The surface this nanobody covers on the pyrin domain-containing protein from Salmoninae is mostly helical, with a hydrophobic patch bordered by an arginine and a group of aspartates. The structures and outcomes here are all computed predictions, and no binding has been measured.

Target: MIIVVFHCLDVSRSYNAWIGILRRLLATLEELVTDELKMFQWFLNQNVLEGFSSIPSSRLENADRQDTVDKMVETYGPEGAVKISLEILRKMDQNNLAENLIICP

Starting nanobody: QVQLVESGGSLVQPGGSLRLSCAASGRTSSIRAVGWFRQAPGKEREFVAAINAKSGSTNYADSAKGRFTLSRDNTKNTVYLQMNSLKPDDTAVYYCAADPLSFNPRNSQGYEYWGQGTQVTVSS

Modelled complex:
Amino acid sequence: MIIVVFHCLDVSRSYNAWIGILRRLLATLEELVTDELKMFQWFLNQNVLEGFSSIPSSRLENADRQDTVDKMVETYGPEGAVKISLEILRKMDQNNLAENLIICP
Amino acid sequence: QVQLVESGGSLVQPGGSLRLSCAASGRTSSIRAVGWFRQAPGKEREFVAAINAKSGSTNYADSAKGRFTLSRDNTKNTVYLQMNSLKPDDTAVYYCAADPLSFNPRNSQGYEYWGQGTQVTVSS
Repeated sequence: MIIVVFHCLDVSRSYNAWIGILRRLLATLEELVTDELKMFQWFLNQNVLEGFSSIPSSRLENADRQDTVDKMVETYGPEGAVKISLEILRKMDQNNLAENLIICP
Repeated sequence: QVQLVESGGSLVQPGGSLRLSCAASGRTSSIRAVGWFRQAPGKEREFVAAINAKSGSTNYADSAKGRFTLSRDNTKNTVYLQMNSLKPDDTAVYYCAADPLSFNPRNSQGYEYWGQGTQVTVSS
């Protein structure tokens, strides 16, 4: 059996179509251990991500993984939240997690 | 996984009151949004009210403001919808929904878990 894998970011999607992908983003952040989550949040606070404004440290203080996804969506919208997460995961050398996030089911 | 069970739906006269319950079981600690939606025959499902399980923040549809109140009993993993001043237009099946994310609480597509519904009928 041949399995064909597509990237979810290769097609235009409505706001509501991103909901399933955002649930996968949450599952992806659940794979990070505590120190990795802190590093992910540190990247969100930094003004070094091209095309994305930073999220102030006060909005991420004591944020768990669910809070982090909610804040990213509030700041960047659903599509932006996925795109910035991919950038951060790649900067963290979490390339397998980044690939799993963009593979369409 | 999370299971949701609604209860409290009944037949009432206009102006009456009902309290709906949504009891959650399973991995309830992962729930961040709990919402109530309703669907009348021949109509689309519509948002009624939602609560953030961590912050306690509430969000009400315009049709519910001033008449409906959400509350939560964390010891029972149960959310309540107190409905006062009921009108015939409130007749519908009321659904409880829950999700690990709360960024868009008014959109039914943002909820992963759904109950079976409880019938509310407001008739003279």

Numbering runs sequentially along each chain, not by an antibody scheme. The binder's CDR3 covers the target's I19, L22, L26, V69 and V73 and reaches its R23 and D70, while CDR1 and CDR2 meet the target's D64, Q66 and D67. Each step makes substitutions in the current lead, initially the starting nanobody, and is compared with it.

We begin in CDR1 with S30E/R32K. The S30 backbone hydrogen-bonds to the target's Q66, while R32 bonds to and lies against Q66 and forms salt bridges with the target's D64 and D67. Against the current lead, predicted binding is far weaker. No reliable pose emerges. Lysine keeps the charge but lacks arginine's broad hydrogen-bonding head, and glutamate adds negative charge near an acidic patch, so either could be responsible.

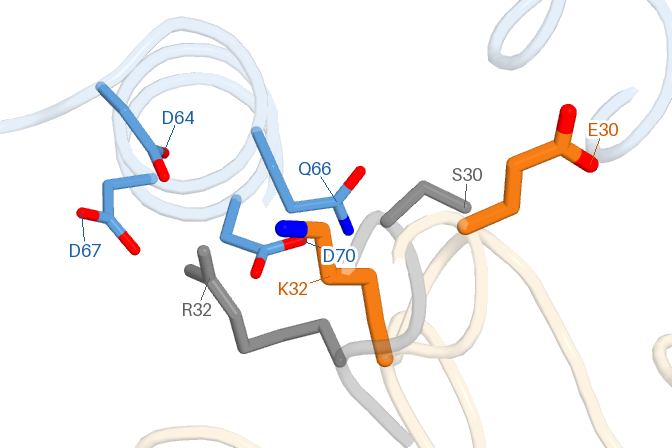
R32K and S30E beside the target's D64, Q66, D67 and D70, with old side chains gray, new ones orange and target residues blue. Here and below, any dashes link polar atoms that lie close in one sampled model; the text follows the consensus of the predictions, so the two can differ.

S30M/F103L pairs the same serine with CDR3's F103, whose ring rests on the target's I19, L22 and V73 and whose backbone bonds to its D70. In this variant, the binder's predicted hold is weaker. M30 keeps the Q66 bond. L103 gains the target's Y15 but loses I19 and the D70 bond, suggesting that leucine fills this patch less well.

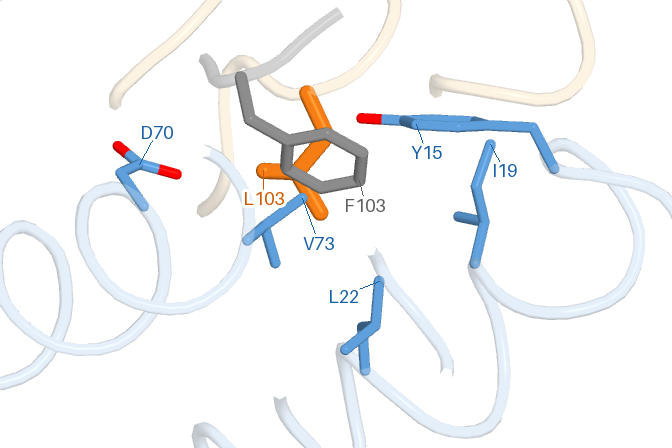
F103L with the target's Y15, I19, L22, D70 and V73.

R32Y/Q109Y replaces the arginine at the target's D64 and D67, and a CDR3 glutamine lying against its N16. The model suggests that this greatly loosens binding. The binder cannot be placed with confidence. Tyrosine cannot form R32's salt bridges, a plausible cause, though bulk at 109 may contribute.

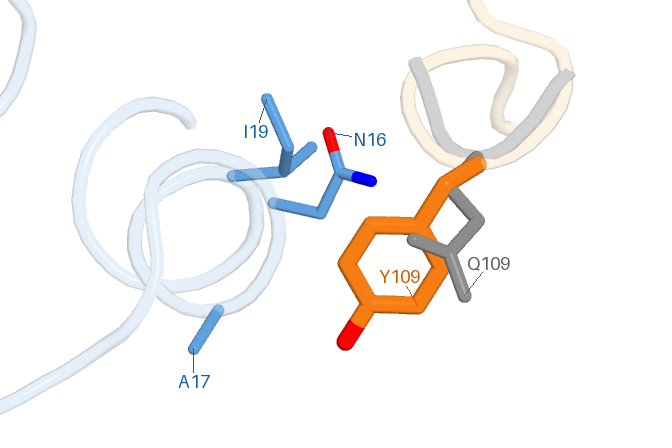
Q109Y, overlaid on the earlier pose, near the target's N16, A17 and I19.

Q109I/E112D changes that glutamine along with E112, which lies against the target's R23. Predicted binding is far weaker than the current lead's, with no dependable pose. The shorter aspartate may fall short of R23, or branched isoleucine may suit the polar N16 poorly.

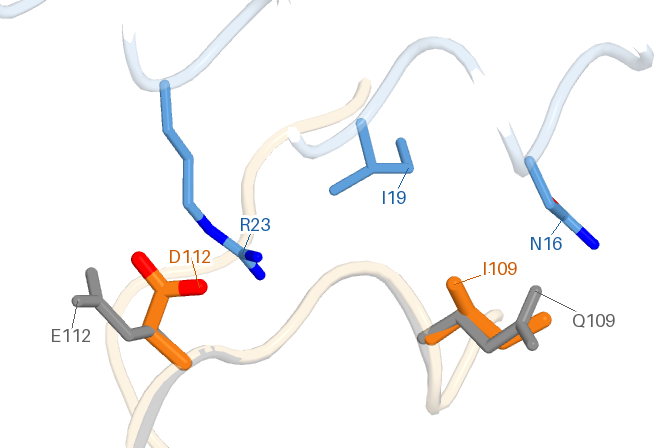
Q109I and E112D, overlaid on the earlier pose, with the target's N16, I19 and R23.

S30N/F103L returns to the serine at the target's Q66 and the ring on its hydrophobic patch. The modeled hold is weaker. N30 keeps the backbone bond, and L103 again trades I19 and the D70 bond for a backbone bond to the target's Y15. The binder's K54 gains contact with the target's D67, but its L101 leaves the target's L22. The recurring F103L is the likelier culprit, though it is not isolated.

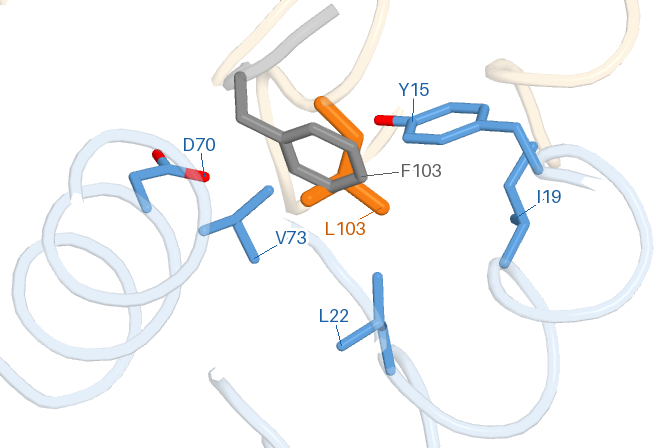
F103L among the target's Y15, I19, L22, D70 and V73.

K54I/G110T alters CDR2's K54, salt-bridged to the target's D64 and D67, and CDR3's G110, whose backbone bonds to the target's R23. The modeled complex suggests looser binding, and the pose is uncertain. Isoleucine removes a complementary charge, while threonine's branch may crowd the loop.

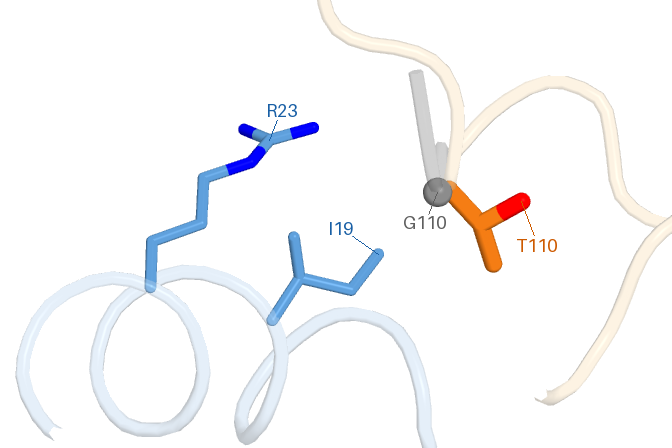
G110T near the target's I19 and R23.

K54E/P100G changes the same lysine and CDR3's P100, which touches the target's L26 and bonds through its backbone to the target's Q66. Against the current lead, predicted binding is far weaker. No convincing complex forms. Glutamate would be expected to repel the aspartates, and glycine may leave CDR3 too flexible.

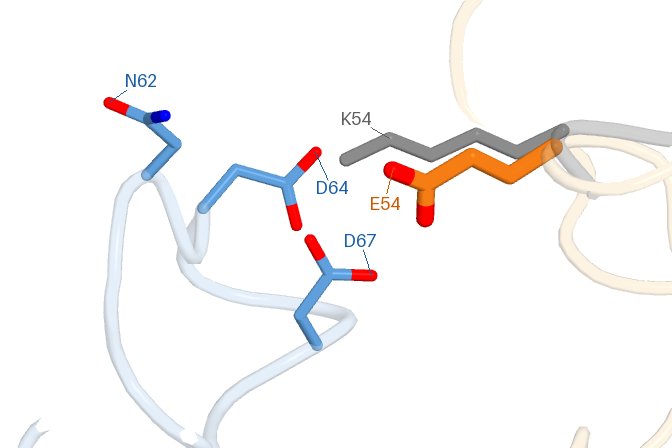
K54E, overlaid on the earlier pose, with the target's N62, D64 and D67.

P100L/N104D takes that proline together with N104, which only grazes the target's Y15. The predicted hold is stronger, and this variant becomes the current lead. L100 keeps the L26 and Q66 contacts, D104 hydrogen-bonds to Y15, and the binder's L101 now reaches the target's D70. The new bond or a better-seated loop could explain the gain.

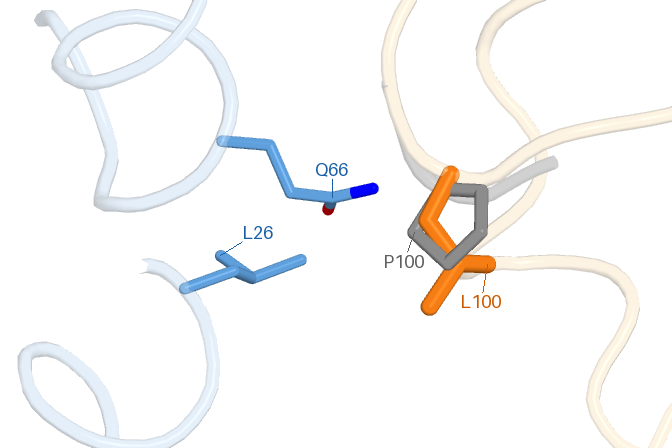
P100L against the target's L26 and Q66.

S30T/N107E changes the serine at the target's Q66 and CDR3's N107, which in this lead just brushes the target's Y15. The model suggests much looser binding. Yet T30 keeps its backbone bond and E107 settles against Y15, so the contacts do not explain the drop.

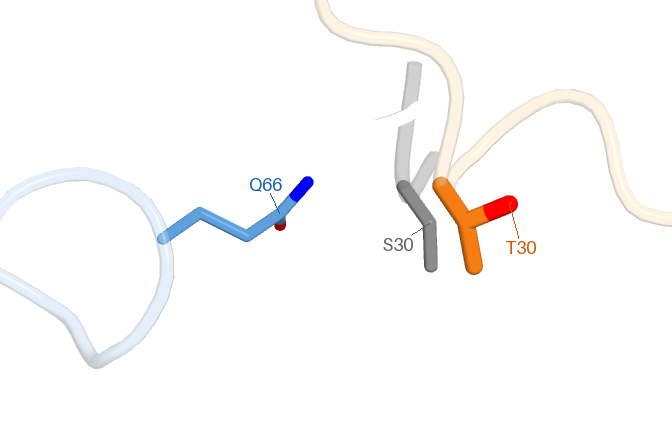
S30T beside the target's Q66.

L101Y/E112Y replaces the leucine nestled among the target's L22, L26, V69 and D70, and the glutamate now salt-bridged to its R23. Predicted binding falls far below the current lead's, without a trustworthy pose. Tyrosine may be too large for the leucine's site, and at 112 it forfeits the charge pairing.

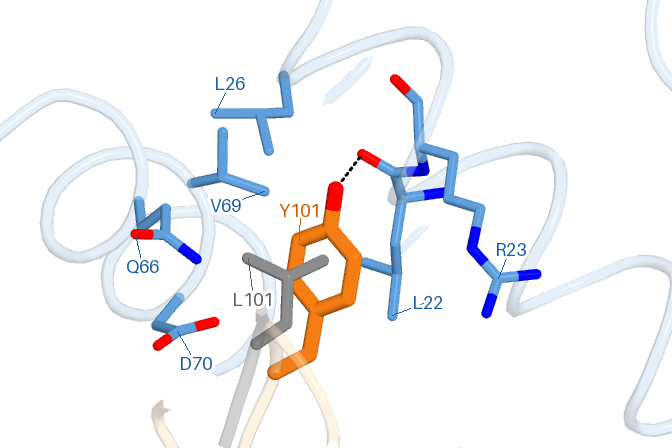
L101Y with the target's L22, R23, L26, Q66, V69 and D70.

L100A/F103L alters the side chains resting on the target's L26 and on its I19, L22 and V73. The binder's predicted hold is weaker. A100 loses L26, and L103 keeps only L22 and V73. The binder's N107 regains a bond to the target's N16, but other CDR3 contacts with the target's D70 and Y15 disappear. The smaller pair probably seats the loop less snugly.

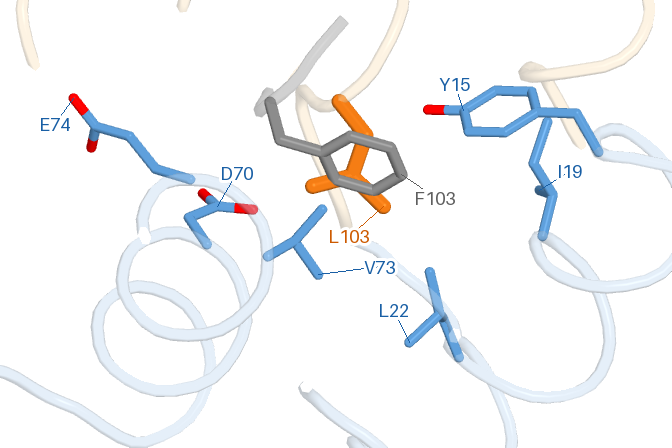
F103L with the target's Y15, I19, L22, D70, V73 and E74.

Q109G/E112D revisits the glutamine on the target's N16 and the glutamate paired with its R23. The model suggests that binding loosens sharply, and gives no reliable placement. Both E112D variants have fared this way, which hints that reach matters, but each also changes Q109.

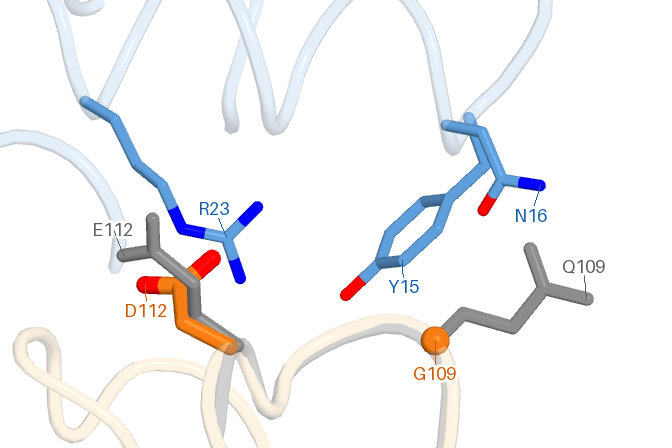
Q109G and E112D, overlaid on the earlier pose, near the target's Y15, N16 and R23.

R32I/D99Y changes the arginine at the target's D64 and D67, and CDR3's D99, salt-bridged to the target's R23. Against the current lead, predicted binding is far weaker. The pose is unresolved, plausibly because charge pairing is lost on both sides of the hydrophobic patch.

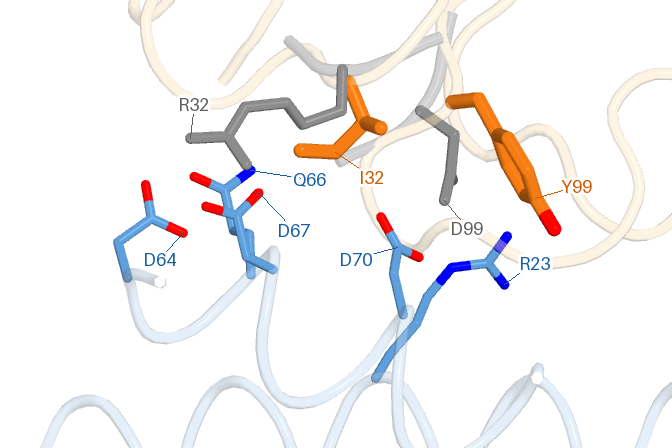
R32I and D99Y, overlaid on the earlier pose, with the target's R23, D64, Q66, D67 and D70.

L101I/F103L changes the residues that together cover the target's I19, L22, L26, V69 and V73. The modeled hold is much weaker. I101 leaves V69 for I19 and the target's R23, while L103 leaves V73 for the target's Y15 and P78. The binder's S102 and D104 lose their bonds to the target's D70 and Y15. The loop appears to shift, and new salt bridges from CDR1 evidently do not compensate.

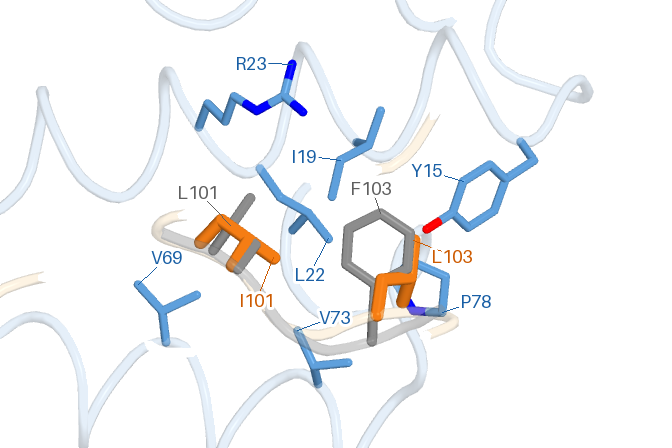
F103L and L101I, with the old binder overlaid on the new pose, among the target's I19, L22, V69, V73 and P78.

A33T/L100F combines a CDR1 alanine that has no steady target contact with the leucine on the target's L26. The model suggests essentially unchanged binding, so the current lead stays. T33 makes no steady contact either. F100 keeps the backbone bond to the target's Q66 but loses L26, while the binder's R27 pairs with the target's E30. The L26 contact from this position seems dispensable, or is offset.

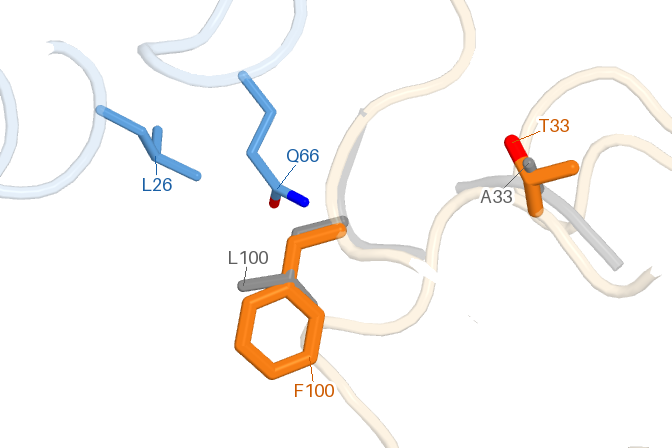
L100F and A33T, with the target's L26 and Q66.

N107L/G110S changes the asparagine skimming the target's Y15 and the glycine bonded to its R23. Predicted binding is stronger than the current lead's, and both substitutions are carried forward. L107 lies against Y15, and S110 hydrogen-bonds to it while keeping the R23 backbone bond. The binder's L101 and F103 gain R23 at the expense of contacts with the target's D70, its R27 pairs with the target's E30, and D104's earlier Y15 bond goes. Leucine and a small hydroxyl plausibly suit tyrosine's ring and polar tip, though their contributions cannot be separated.

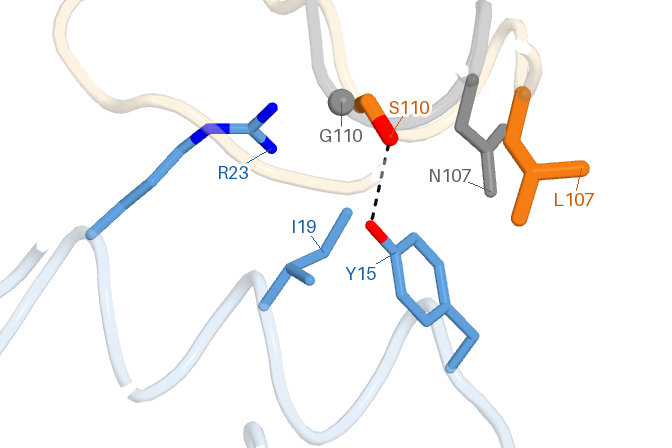
G110S and N107L with the target's Y15, I19 and R23.

T28V/S102N changes a CDR1 threonine without steady contacts and the CDR3 serine whose backbone bonds to the target's D70. The predicted hold is about the same, and neither is kept. V28 stays clear of the target, and N102 adds a side-chain bond to D70 that brings no evident benefit.

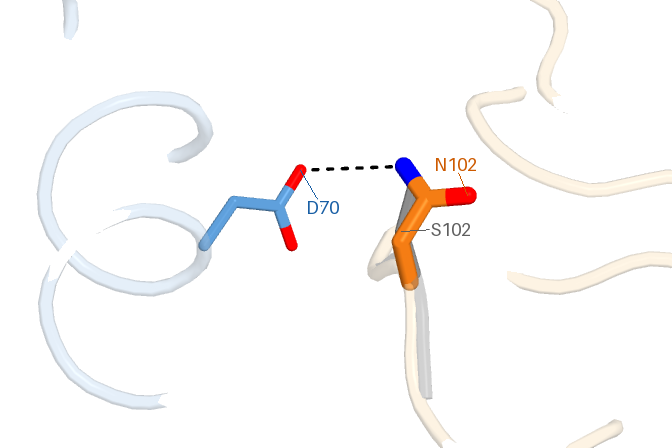
S102N beside the target's D70.

S108A/Q109E changes a CDR3 serine with no lasting contact and the glutamine that touches the target's N16 and now bonds through its backbone to the target's R23. The model suggests no real change in binding, and the current lead stands. A108 remains uninvolved. E109 keeps those contacts and adds the target's Y15, probably because glutamate preserves glutamine's shape.

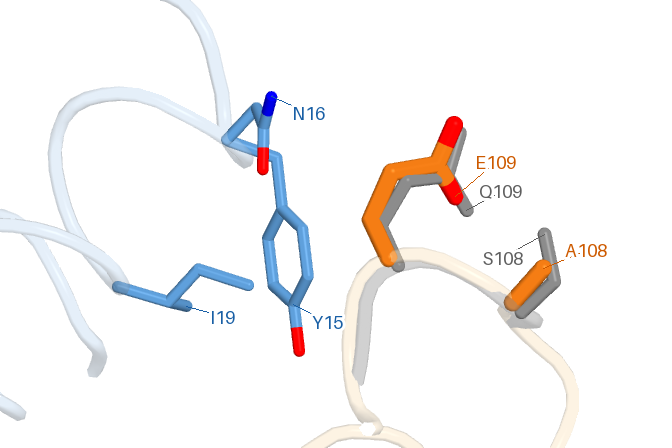
Q109E and S108A near the target's Y15, N16 and I19.

The best design overall is therefore P100L/N104D/N107L/G110S. It is predicted to bind far better than the starting nanobody, although its modeled interface is only moderately confident.

Final nanobody: QVQLVESGGSLVQPGGSLRLSCAASGRTSSIRAVGWFRQAPGKEREFVAAINAKSGSTNYADSAKGRFTLSRDNTKNTVYLQMNSLKPDDTAVYYCAADLLSFDPRLSQSYEYWGQGTQVTVSS

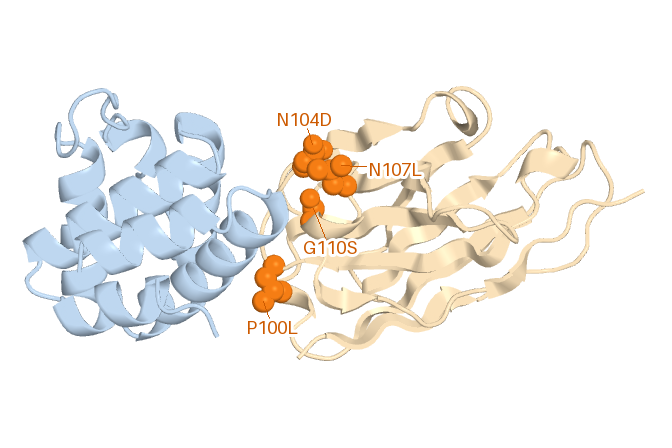
The whole final complex, with the target pale blue, the binder pale orange and side chains that differ from the start as orange spheres.

Since the substitutions came in pairs, preferences at single positions remain inferences. Over the target's hydrophobic patch, the predictions favor leucine at binder position 101 and phenylalanine at 103, with leucine or phenylalanine at 100. Around it they favor complementary charges: the binder's R32 and K54 facing the target's aspartates, and its D99 and full-length E112 facing the target's R23. At the target's Y15, they favor the binder's L107 and S110, alongside D104. Position 109 accepts glutamine or glutamate, and 102 serine or asparagine. Position 30 binds through its backbone, but no variant replacing its serine improves.

The predictions argue against shrinking F103, reshaping L101, shortening E112, or removing or reversing those charges. They also give little reason to chase extra contacts for their own sake, since several variants gain them with no better predicted binding.